# A nanobody against the helical face of a glutaredoxin

The surface this nanobody covers is a largely helical patch on a glutaredoxin family protein from Pseudomonadota. Prolines, leucines and a methionine make much of it nonpolar, while glutamines and charged residues in the helices and adjoining loops offer polar partners.

Target sequence: MSFSTDAPELTLYLRRWCHLCDDLLEQLRPMIAPLGVEVREIDIDEHPEFEASYGEHIPVLCVGERELCRHRLDPRAVQAYLLESRA

Starting nanobody: QWQLVESGGGLVQAGGSLRLSCTASGFTVSDLWIGWYRQTAGNEREWVAFILNGGYLVYADSVEGRFTISRDNAKNTVYLQMNSLKPEDTAVYYCAALKFDYDRDYMDQYWGQGTPVTVSS

Folding the sequences together gives this model.
């Protein structure tokens, strides 16, 4: 069950000046736009509490605490999540 | 080579109907997320309707109930039936497709050239 409490459905942990992060966002946005899905971007350089968990793994794409993919878009995993959550 | 070709645009009076077509070559439309965006002068393109793989249909709030997207796999063609047209539906309509490459963890976007629709009062 998902709560609509103004929190975006997806979270992307990233850093500034990160080509892999930019690439993942560019590919993700057209997949989620037709479904009205939003992604919150968290710059881990501004949030040191996430450095231990994500610092060496960025970008990391999550749904809540569940990781969908890291480093690069996993289109199979993202598509499966999006379709499953709407079945 | 791939190609998406739109047709069916034109001038129509408010309350009227049009049917847009998007014929694909170089792709099988049933393997794609495929649908329509539209763009008015000076504005960003906005999505209108899509068919996702598996046949799941999604519509923007502004067109739901008035527009219907469908697919004819034998003709490799996607249609947008636009009913109860309003002047604010005036735009250039673009066919758009997302093609996923699971071996390379990559997604490509493809766009048609656009077909203009004008809805007059």
């Amino acid at each position: 069950m998902s709560f609509s409490t103004d929190a975006p459905e997806l979270t992307l942990y990233l850093r500034r000046w990160c080509h892999l992060c930019d690439d993942l966002l560019e590919q993700l946005r057209p997949m989620i736009a037709p479904l009205g899905v939003e992604v919150r971007e968290i710059d881990i350089d501004e949030h040191p509490e996430f450095e231990a968990s994500y610092g060496e793994h960025i970008p990391v794409l999550c749904v809540g605490e569940r990781e969908l993919c890291r480093h690069r878009l996993d289109p199979r995993a993202v598509q499966a999540y999006l379709l499953e959550s709407r079945a | 080579q791939w190609q998406l070709v739109e047709s069916g645009g034109g001038l129509v009076q408010a309350g009227g109907s049009l049917r847009l077509s998007c014929t694909a070559s170089g792709f099988t439309v049933s393997d794609l997320w495929i649908g329509w965006y539209r763009q008015t002068a000076g504005n960003e393109r906005e999505w209108v309707a899509f068919i996702l793989n598996g046949g799941y249909l999604v519509y923007a709030d502004s067109v739901e109930g008035r527009f219907t997207i469908s697919r004819d796999n034998a003709k490799n063609t996607v249609y947008l039936q636009m009913n109860s047209l309003k002047p604010e539906d005036t735009a250039v309509y673009y066919c758009a497709a997302l093609k996923f490459d699971y071996d390379r963890d990559y997604m490509d976007q493809y766009w048609g050239q656009g077909t203009p629709v004008t809805v007059s009062s």

All the structures here are models of the two proteins together, and every binding outcome is predicted from them, not measured. Numbering runs sequentially along each chain and follows no antibody scheme.

In the starting design, the binder's CDR3 loop spans two helical stretches of the target, one carrying Q27, P30 and M31, the other P75, R76 and Q79. Binder W33 in CDR1 lies against target M31 and Q79. CDR2 and framework residue W47 cover target A33, P34, L35 and L83.

## CDR3 and CDR2 along the helices

Step 1 introduces Y102Q in CDR3, which is predicted to destabilize the complex. The binder's tyrosine rests against target P75, R76 and Q79 and hydrogen-bonds to Q79, whereas the glutamine variant cannot be placed reliably. Glutamine can still form hydrogen bonds, so the broad ring is probably part of what is missing. The starting design stays.

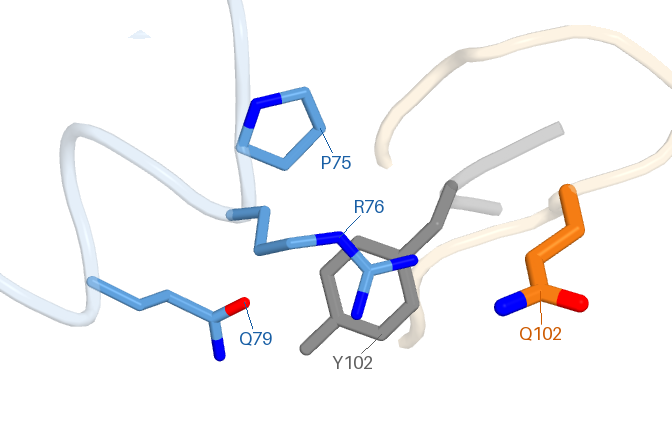
Y102Q, overlaid on the earlier pose, with the old side chain in gray, the new one in orange and target P75, R76 and Q79 in blue. In every panel, a dashed line is a polar contact in that particular model; only those that persist from model to model count as bonds in the text.

Step 2 makes L52W in CDR2, and the prediction is a less stable complex. Binder L52 fits against target L35 and L83. With tryptophan, the model finds no dependable binding position, perhaps because the much larger ring lacks room there. Leucine is kept.

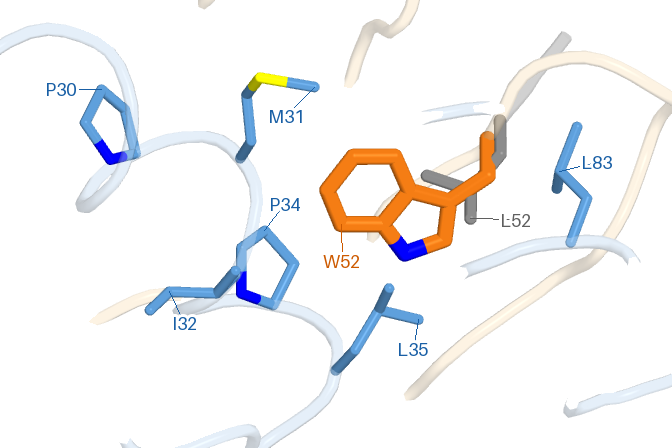
L52W, overlaid on the earlier pose, near target M31, P34, L35 and L83.

## CDR3 at the target's R72 loop

Step 3, D105R, is predicted to stabilize the complex greatly. The binder's aspartate sits close to target D74, pairing like charges. Arginine instead lies along target R72, D74 and P75 and hydrogen-bonds to the backbone of R70, R72 and L73.

The gain plausibly comes both from removing a repulsion and from adding a long side chain whose guanidinium tip can donate hydrogen bonds to backbone carbonyls. These benefits appear to outweigh the nearby positive charge of target R72. The D105R variant becomes the best design so far.

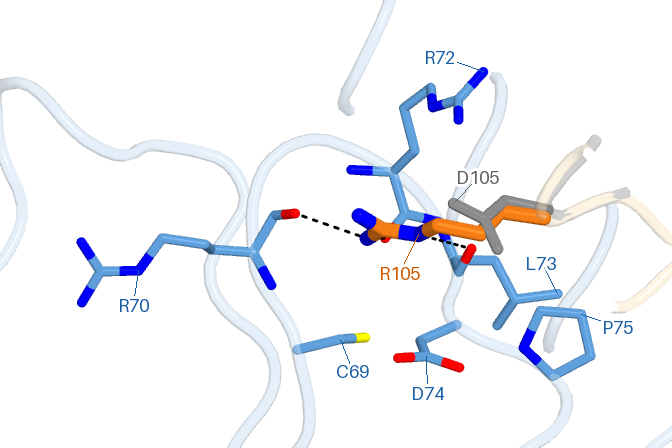
D105R beside target R70, R72, L73, D74 and P75.

## Around target Q27 and Q79

Step 4 combines N53D and M107V, leaving predicted stability about the same. Binder D53 keeps the asparagine's contact with target L83 and adds a hydrogen bond to Q79. Binder V107 preserves the methionine's packing and backbone hydrogen bond with target Q27, and also reaches L73 and P75. Meanwhile, binder R105 loses its contact with target D74. The added contacts bring no net benefit, and neither mutation is carried forward.

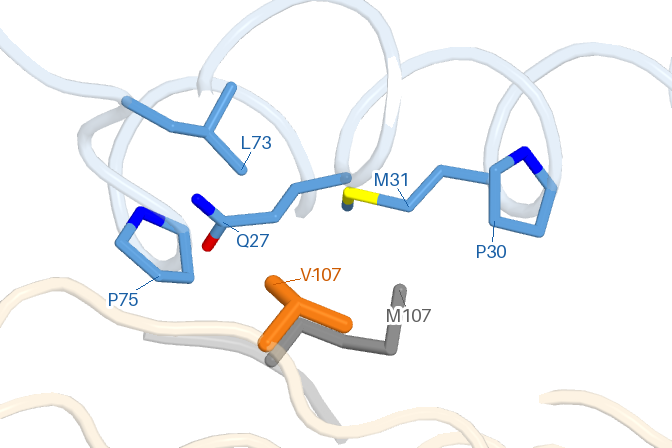
M107V among target Q27, P30, M31, L73 and P75.

In step 5, N53D alone is predicted to destabilize the complex. Either side chain touches target L83, but this time the aspartate has no hydrogen bond to Q79. A charge beside a nonpolar residue may be costly without a polar partner, which would fit the neutral result when that bond is present in step 4. Binder N53 stays.

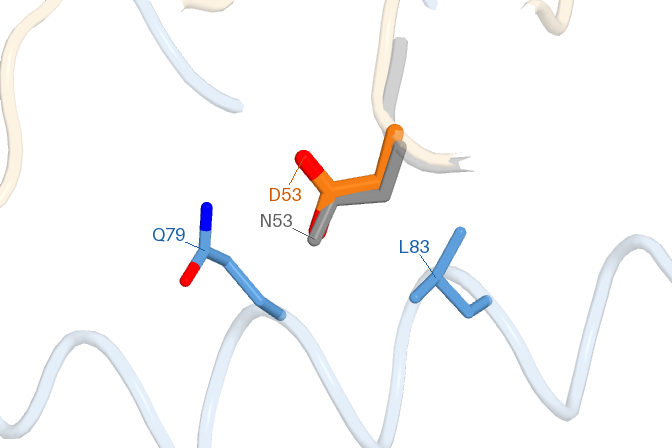
N53D with target Q79 and L83.

Step 6 pairs Y106W with M107V and is predicted neither to stabilize nor to destabilize the complex appreciably. Binder Y106 only grazes target Q27 and P75, while tryptophan settles against D23 and Q27. Binder V107 holds on to target Q27 and adds P75. Possibly offsetting these gains, binder F100 loses target P75 and binder R105 loses target D74. The pair is not adopted.

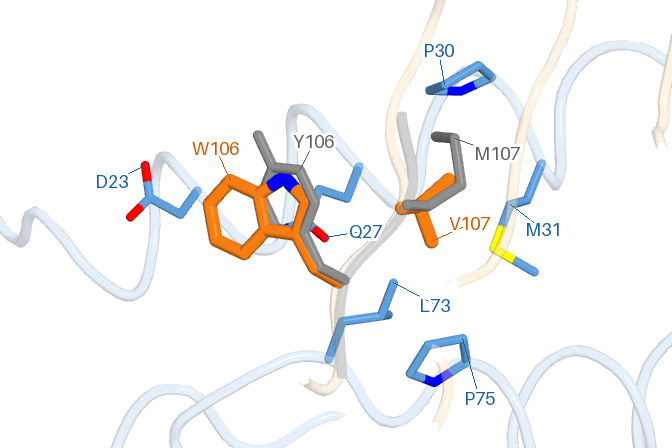
Y106W and M107V near target D23, Q27, P30 and P75.

With W33L and Y106S, step 7 is predicted to destabilize the complex severely. Beforehand, binder W33 bridges target M31 and Q79, and binder Y106 makes only glancing contact. Afterward, the nanobody has no well-defined placement. Losing the large ring between the helices is the likelier cause, although neither mutation is tested alone. Both are dropped.

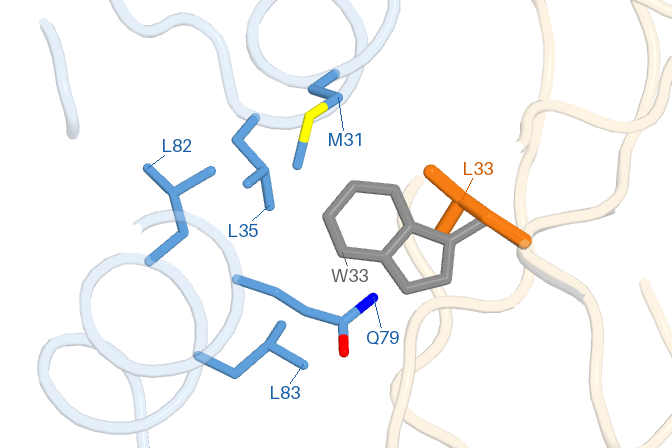
W33L, overlaid on the earlier pose, with target M31, L35, Q79 and L83.

Step 8 isolates M107V, and predicted stability is essentially unchanged. Valine retains the packing and backbone hydrogen bond with target Q27 and adds contacts with L73 and P75. A main-chain bond needs no particular side chain, which may help explain the tolerance. The best design so far still carries only D105R.

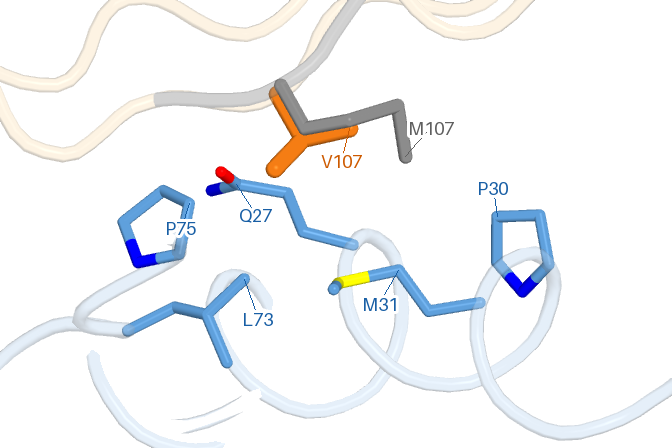
M107V with target Q27, P30, M31, L73 and P75.

## CDR3 on either side of target P75

Step 9 makes Y102L, for a large predicted loss of stability. The binder's tyrosine covers target P75, R76 and Q79, but the leucine variant yields no trustworthy arrangement and is set aside. Leucine is hydrophobic, yet lacks both the flat ring and the hydroxyl available to bond with Q79. Together with step 1, this suggests that neither polarity nor nonpolar bulk is enough by itself.

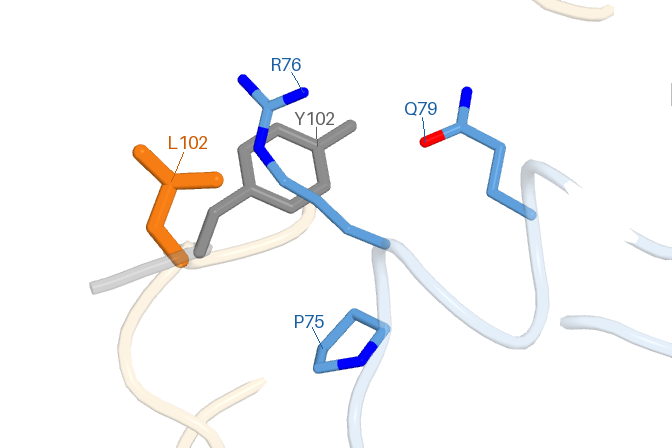
Y102L beside target P75, R76 and Q79.

Step 10 brings in Y56I and R105L, which together are predicted to destabilize the complex strongly. Binder L105 touches target Q27 and P75 but loses the arginine's backbone hydrogen bonds. Binder I56 meets target L83, R86 and A87, where tyrosine only brushes L35 and R86.

The whole nanobody also shifts. Its W33 trades target M31 and Q79 for L35, its W47 gains target L35 but loses a hydrogen bond to the A33 backbone, and its V58 gains target R86. Losing the arginine anchor could explain the slide, though Y56I may contribute. Neither mutation is kept.

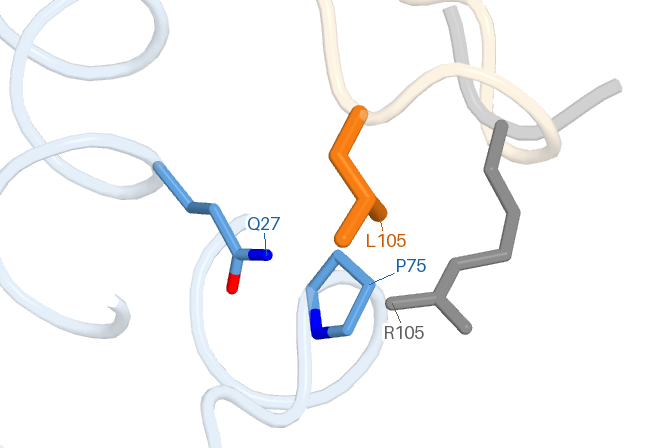
R105L near target Q27 and P75, with the old binder overlaid on the new pose.

Step 11 is R105H, and the complex is predicted to be far less stable. Histidine only skims target Q27, L73, D74 and P75, without the arginine's bonds to the R70, R72 and L73 backbone. It is shorter and usually uncharged, so it probably cannot match arginine's reach or its array of donors. Binder R105 remains.

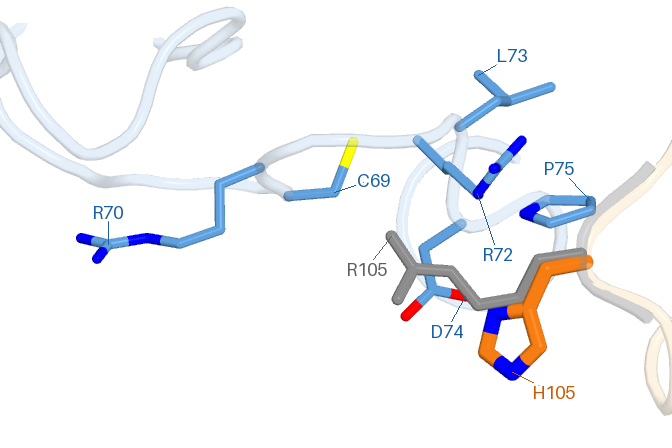
R105H beside target R70, R72, L73, D74 and P75.

## The base of CDR3 over target P30 and M31

In step 12, L98M is predicted to stabilize the complex. Leucine and methionine both lie against target P30 and M31. Elsewhere, binder W47 loses its hydrogen bond to the target A33 backbone, and binder F50 loses contact with target P34. These contacts do not explain the gain, though a flexible, unbranched methionine may fit the nonpolar surface more closely. L98M joins D105R in the best design so far.

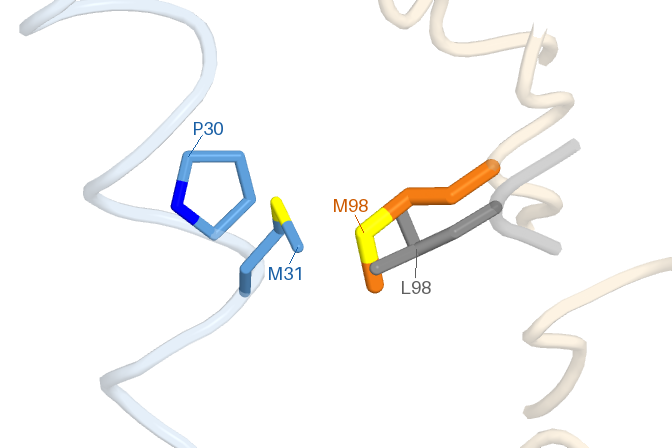
L98M against target P30 and M31.

## The middle of CDR3 and the CDR2 edge

Step 13 combines Y102L and R105G, with marked destabilization predicted. The mutations remove the ring that covers target P75, R76 and Q79 and the side chain that grips the backbone around target R72. No reliable binding mode remains, and the pair is discarded. Y102L is already unfavorable alone, so this step cannot show the glycine's share.

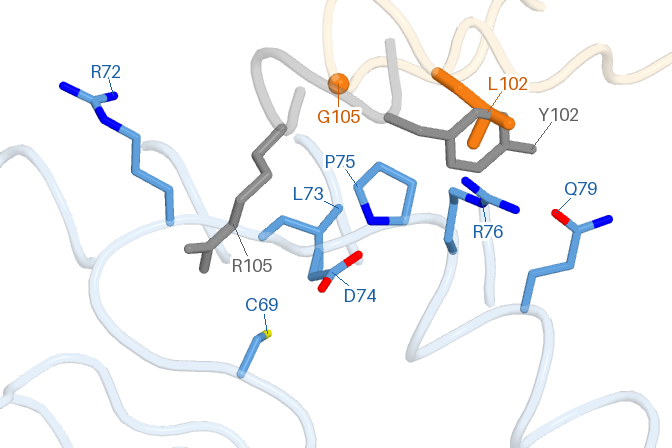
Y102L and R105G with target R72, L73, P75, R76 and Q79.

Y56D and Y102L, in step 14, are predicted to destabilize the complex sharply. In the best design so far, binder Y56 leans on target L35 while binder Y102 holds the helix around target Q79. The variant's position is uncertain, and it is not retained. Y102L could account for the loss, leaving the effect of Y56D unresolved.

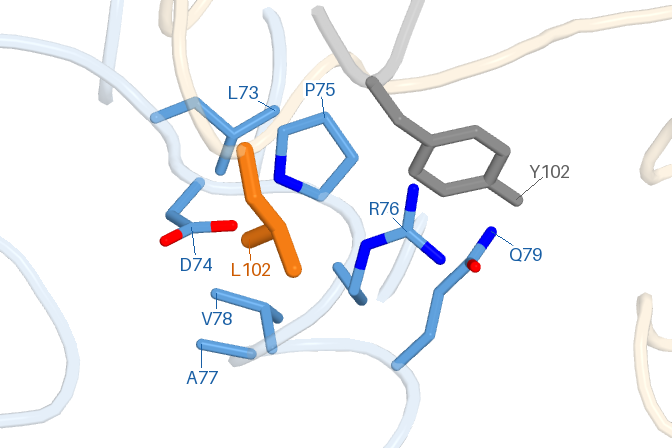
Y102L, overlaid on the earlier pose, along target L73 through Q79.

Step 15 introduces F100D, and the modeled complex is much less stable. Binder F100 sits among target M31, P75 and Q79, linking the two helical stretches, whereas the aspartate variant does not dock convincingly. A small carboxylate would probably leave that space unfilled and put a charge in mostly nonpolar surroundings. Phenylalanine stays.

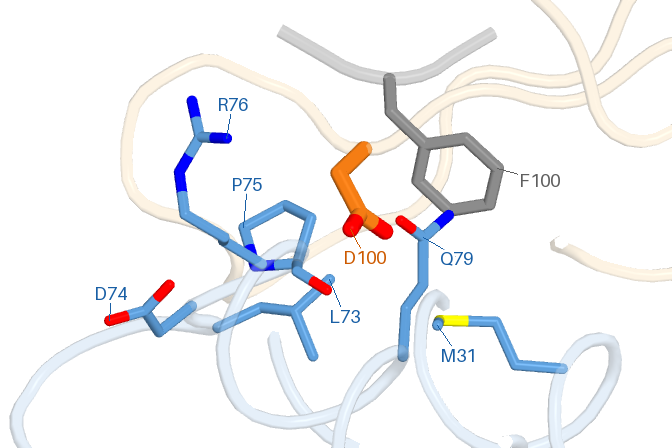
F100D, overlaid on the earlier pose, near target M31, D74, P75 and Q79.

Step 16 makes R105G alone, which is predicted to destabilize the complex heavily. Glycine has no side chain to lie along target R72 and P75 or reach the nearby backbone, and the model no longer settles on a clear placement. Since glycine is uncharged, the result suggests that arginine does much more than avoid repulsion from target D74. Arginine is retained.

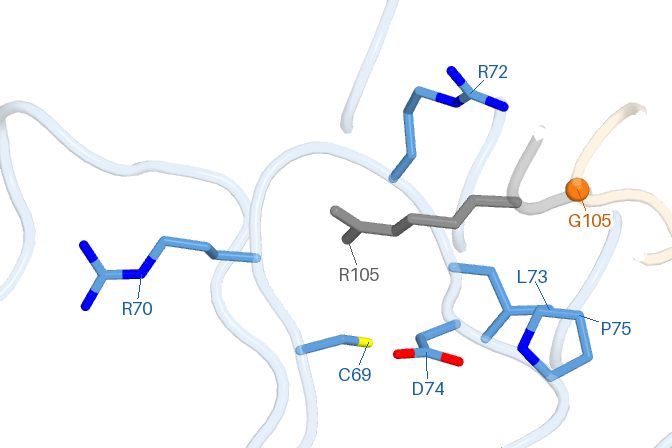
R105G beside target R70, R72, L73, D74 and P75.

## The rim at target R86, P30 and Q27

Step 17 pairs G54N with Q109L and is predicted to stabilize the complex. Binder G54 has no consistent target contact, whereas asparagine hydrogen-bonds to the backbone of target R86. Binder L109 rests on target P30 as the glutamine does, plausibly giving the proline ring a better nonpolar partner. Target L35 also gains contact with binder W33 and loses it with binder L52. Either mutation or both may supply the benefit, and both enter the best design so far.

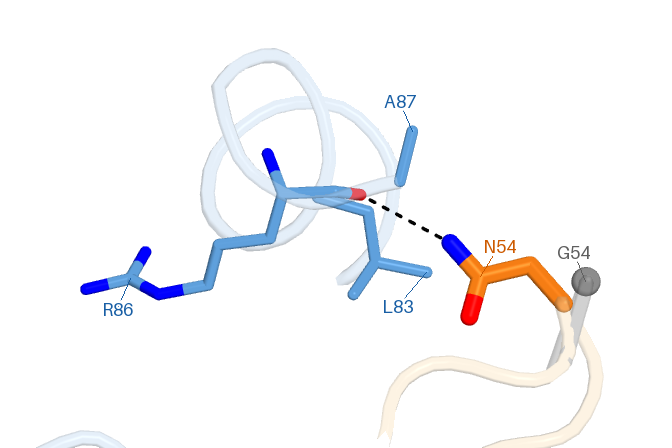
G54N near target L83, R86 and A87.

Step 18 makes M107I, and predicted stability falls. Isoleucine keeps the backbone hydrogen bond to target Q27, but its packing moves from Q27 to M31, L73 and P75. Binder L52 and N54 gain target L83, and binder R105 exchanges target D74 for L73. Binder Y56 and L109 lose target L35 and P30, respectively.

Valine is also branched and is tolerated in an earlier background, so branching alone is an unlikely cause. The larger isoleucine may instead unsettle the packing around target Q27 and P30. Methionine is kept.

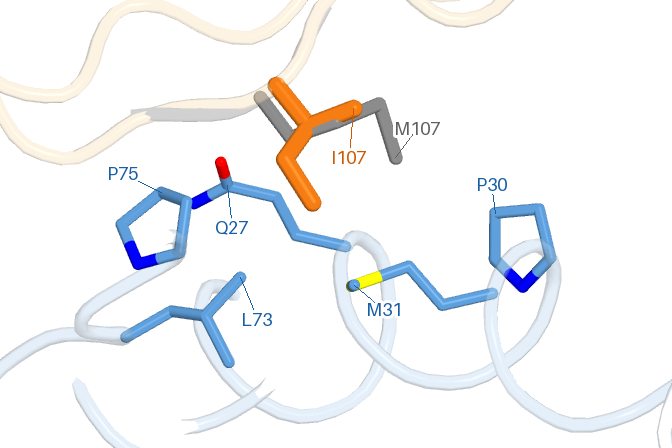
M107I among target Q27, P30, M31, L73 and P75.

## The interface as a whole

The best design overall comes from step 17 and carries G54N, L98M, D105R and Q109L. Its complex is predicted to be far more stable than the starting one, and its interface is modeled with confidence.

Final nanobody: QWQLVESGGGLVQAGGSLRLSCTASGFTVSDLWIGWYRQTAGNEREWVAFILNNGYLVYADSVEGRFTISRDNAKNTVYLQMNSLKPEDTAVYYCAAMKFDYDRRYMDLYWGQGTPVTVSS

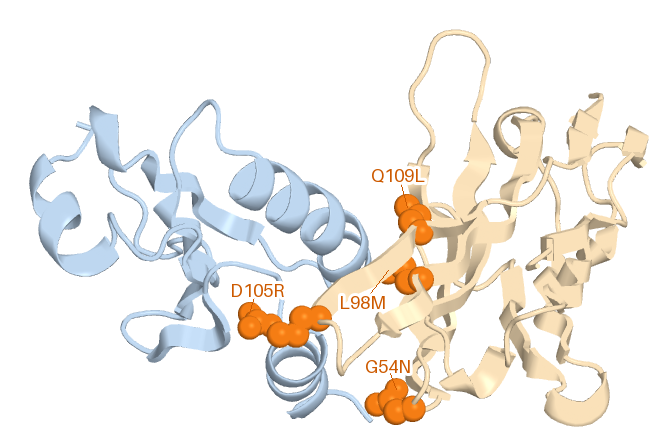
The whole final complex, with the target in pale blue, the binder in pale orange and side chains that differ from the start as orange spheres.

The predictions favor a binder anchored through CDR3. They call for arginine at 105 to bond with the target backbone at R70, R72 and L73, tyrosine at 102 to cover target P75 and R76 and bond with Q79, and phenylalanine at 100 between target M31 and P75. Binder W33 appears to complete this aromatic core, though the evidence comes from a paired mutation.

Around the core, the models prefer methionine to leucine at binder position 98, over target P30 and M31. They also favor binder N54 and L109 as a pair, one reaching the target R86 backbone and the other covering P30. Binder position 107 accepts methionine or valine, both of which stay against target Q27.

The changes to avoid, on these predictions, are aspartate or other short side chains at binder position 105, loss of the ring at 100 or 102, tryptophan at 52, an unpartnered aspartate at 53 and isoleucine at 107. Extra contacts alone do not reliably raise predicted stability, so the preference is for a rim that fits while leaving the aromatic core and the arginine's backbone bonds in place.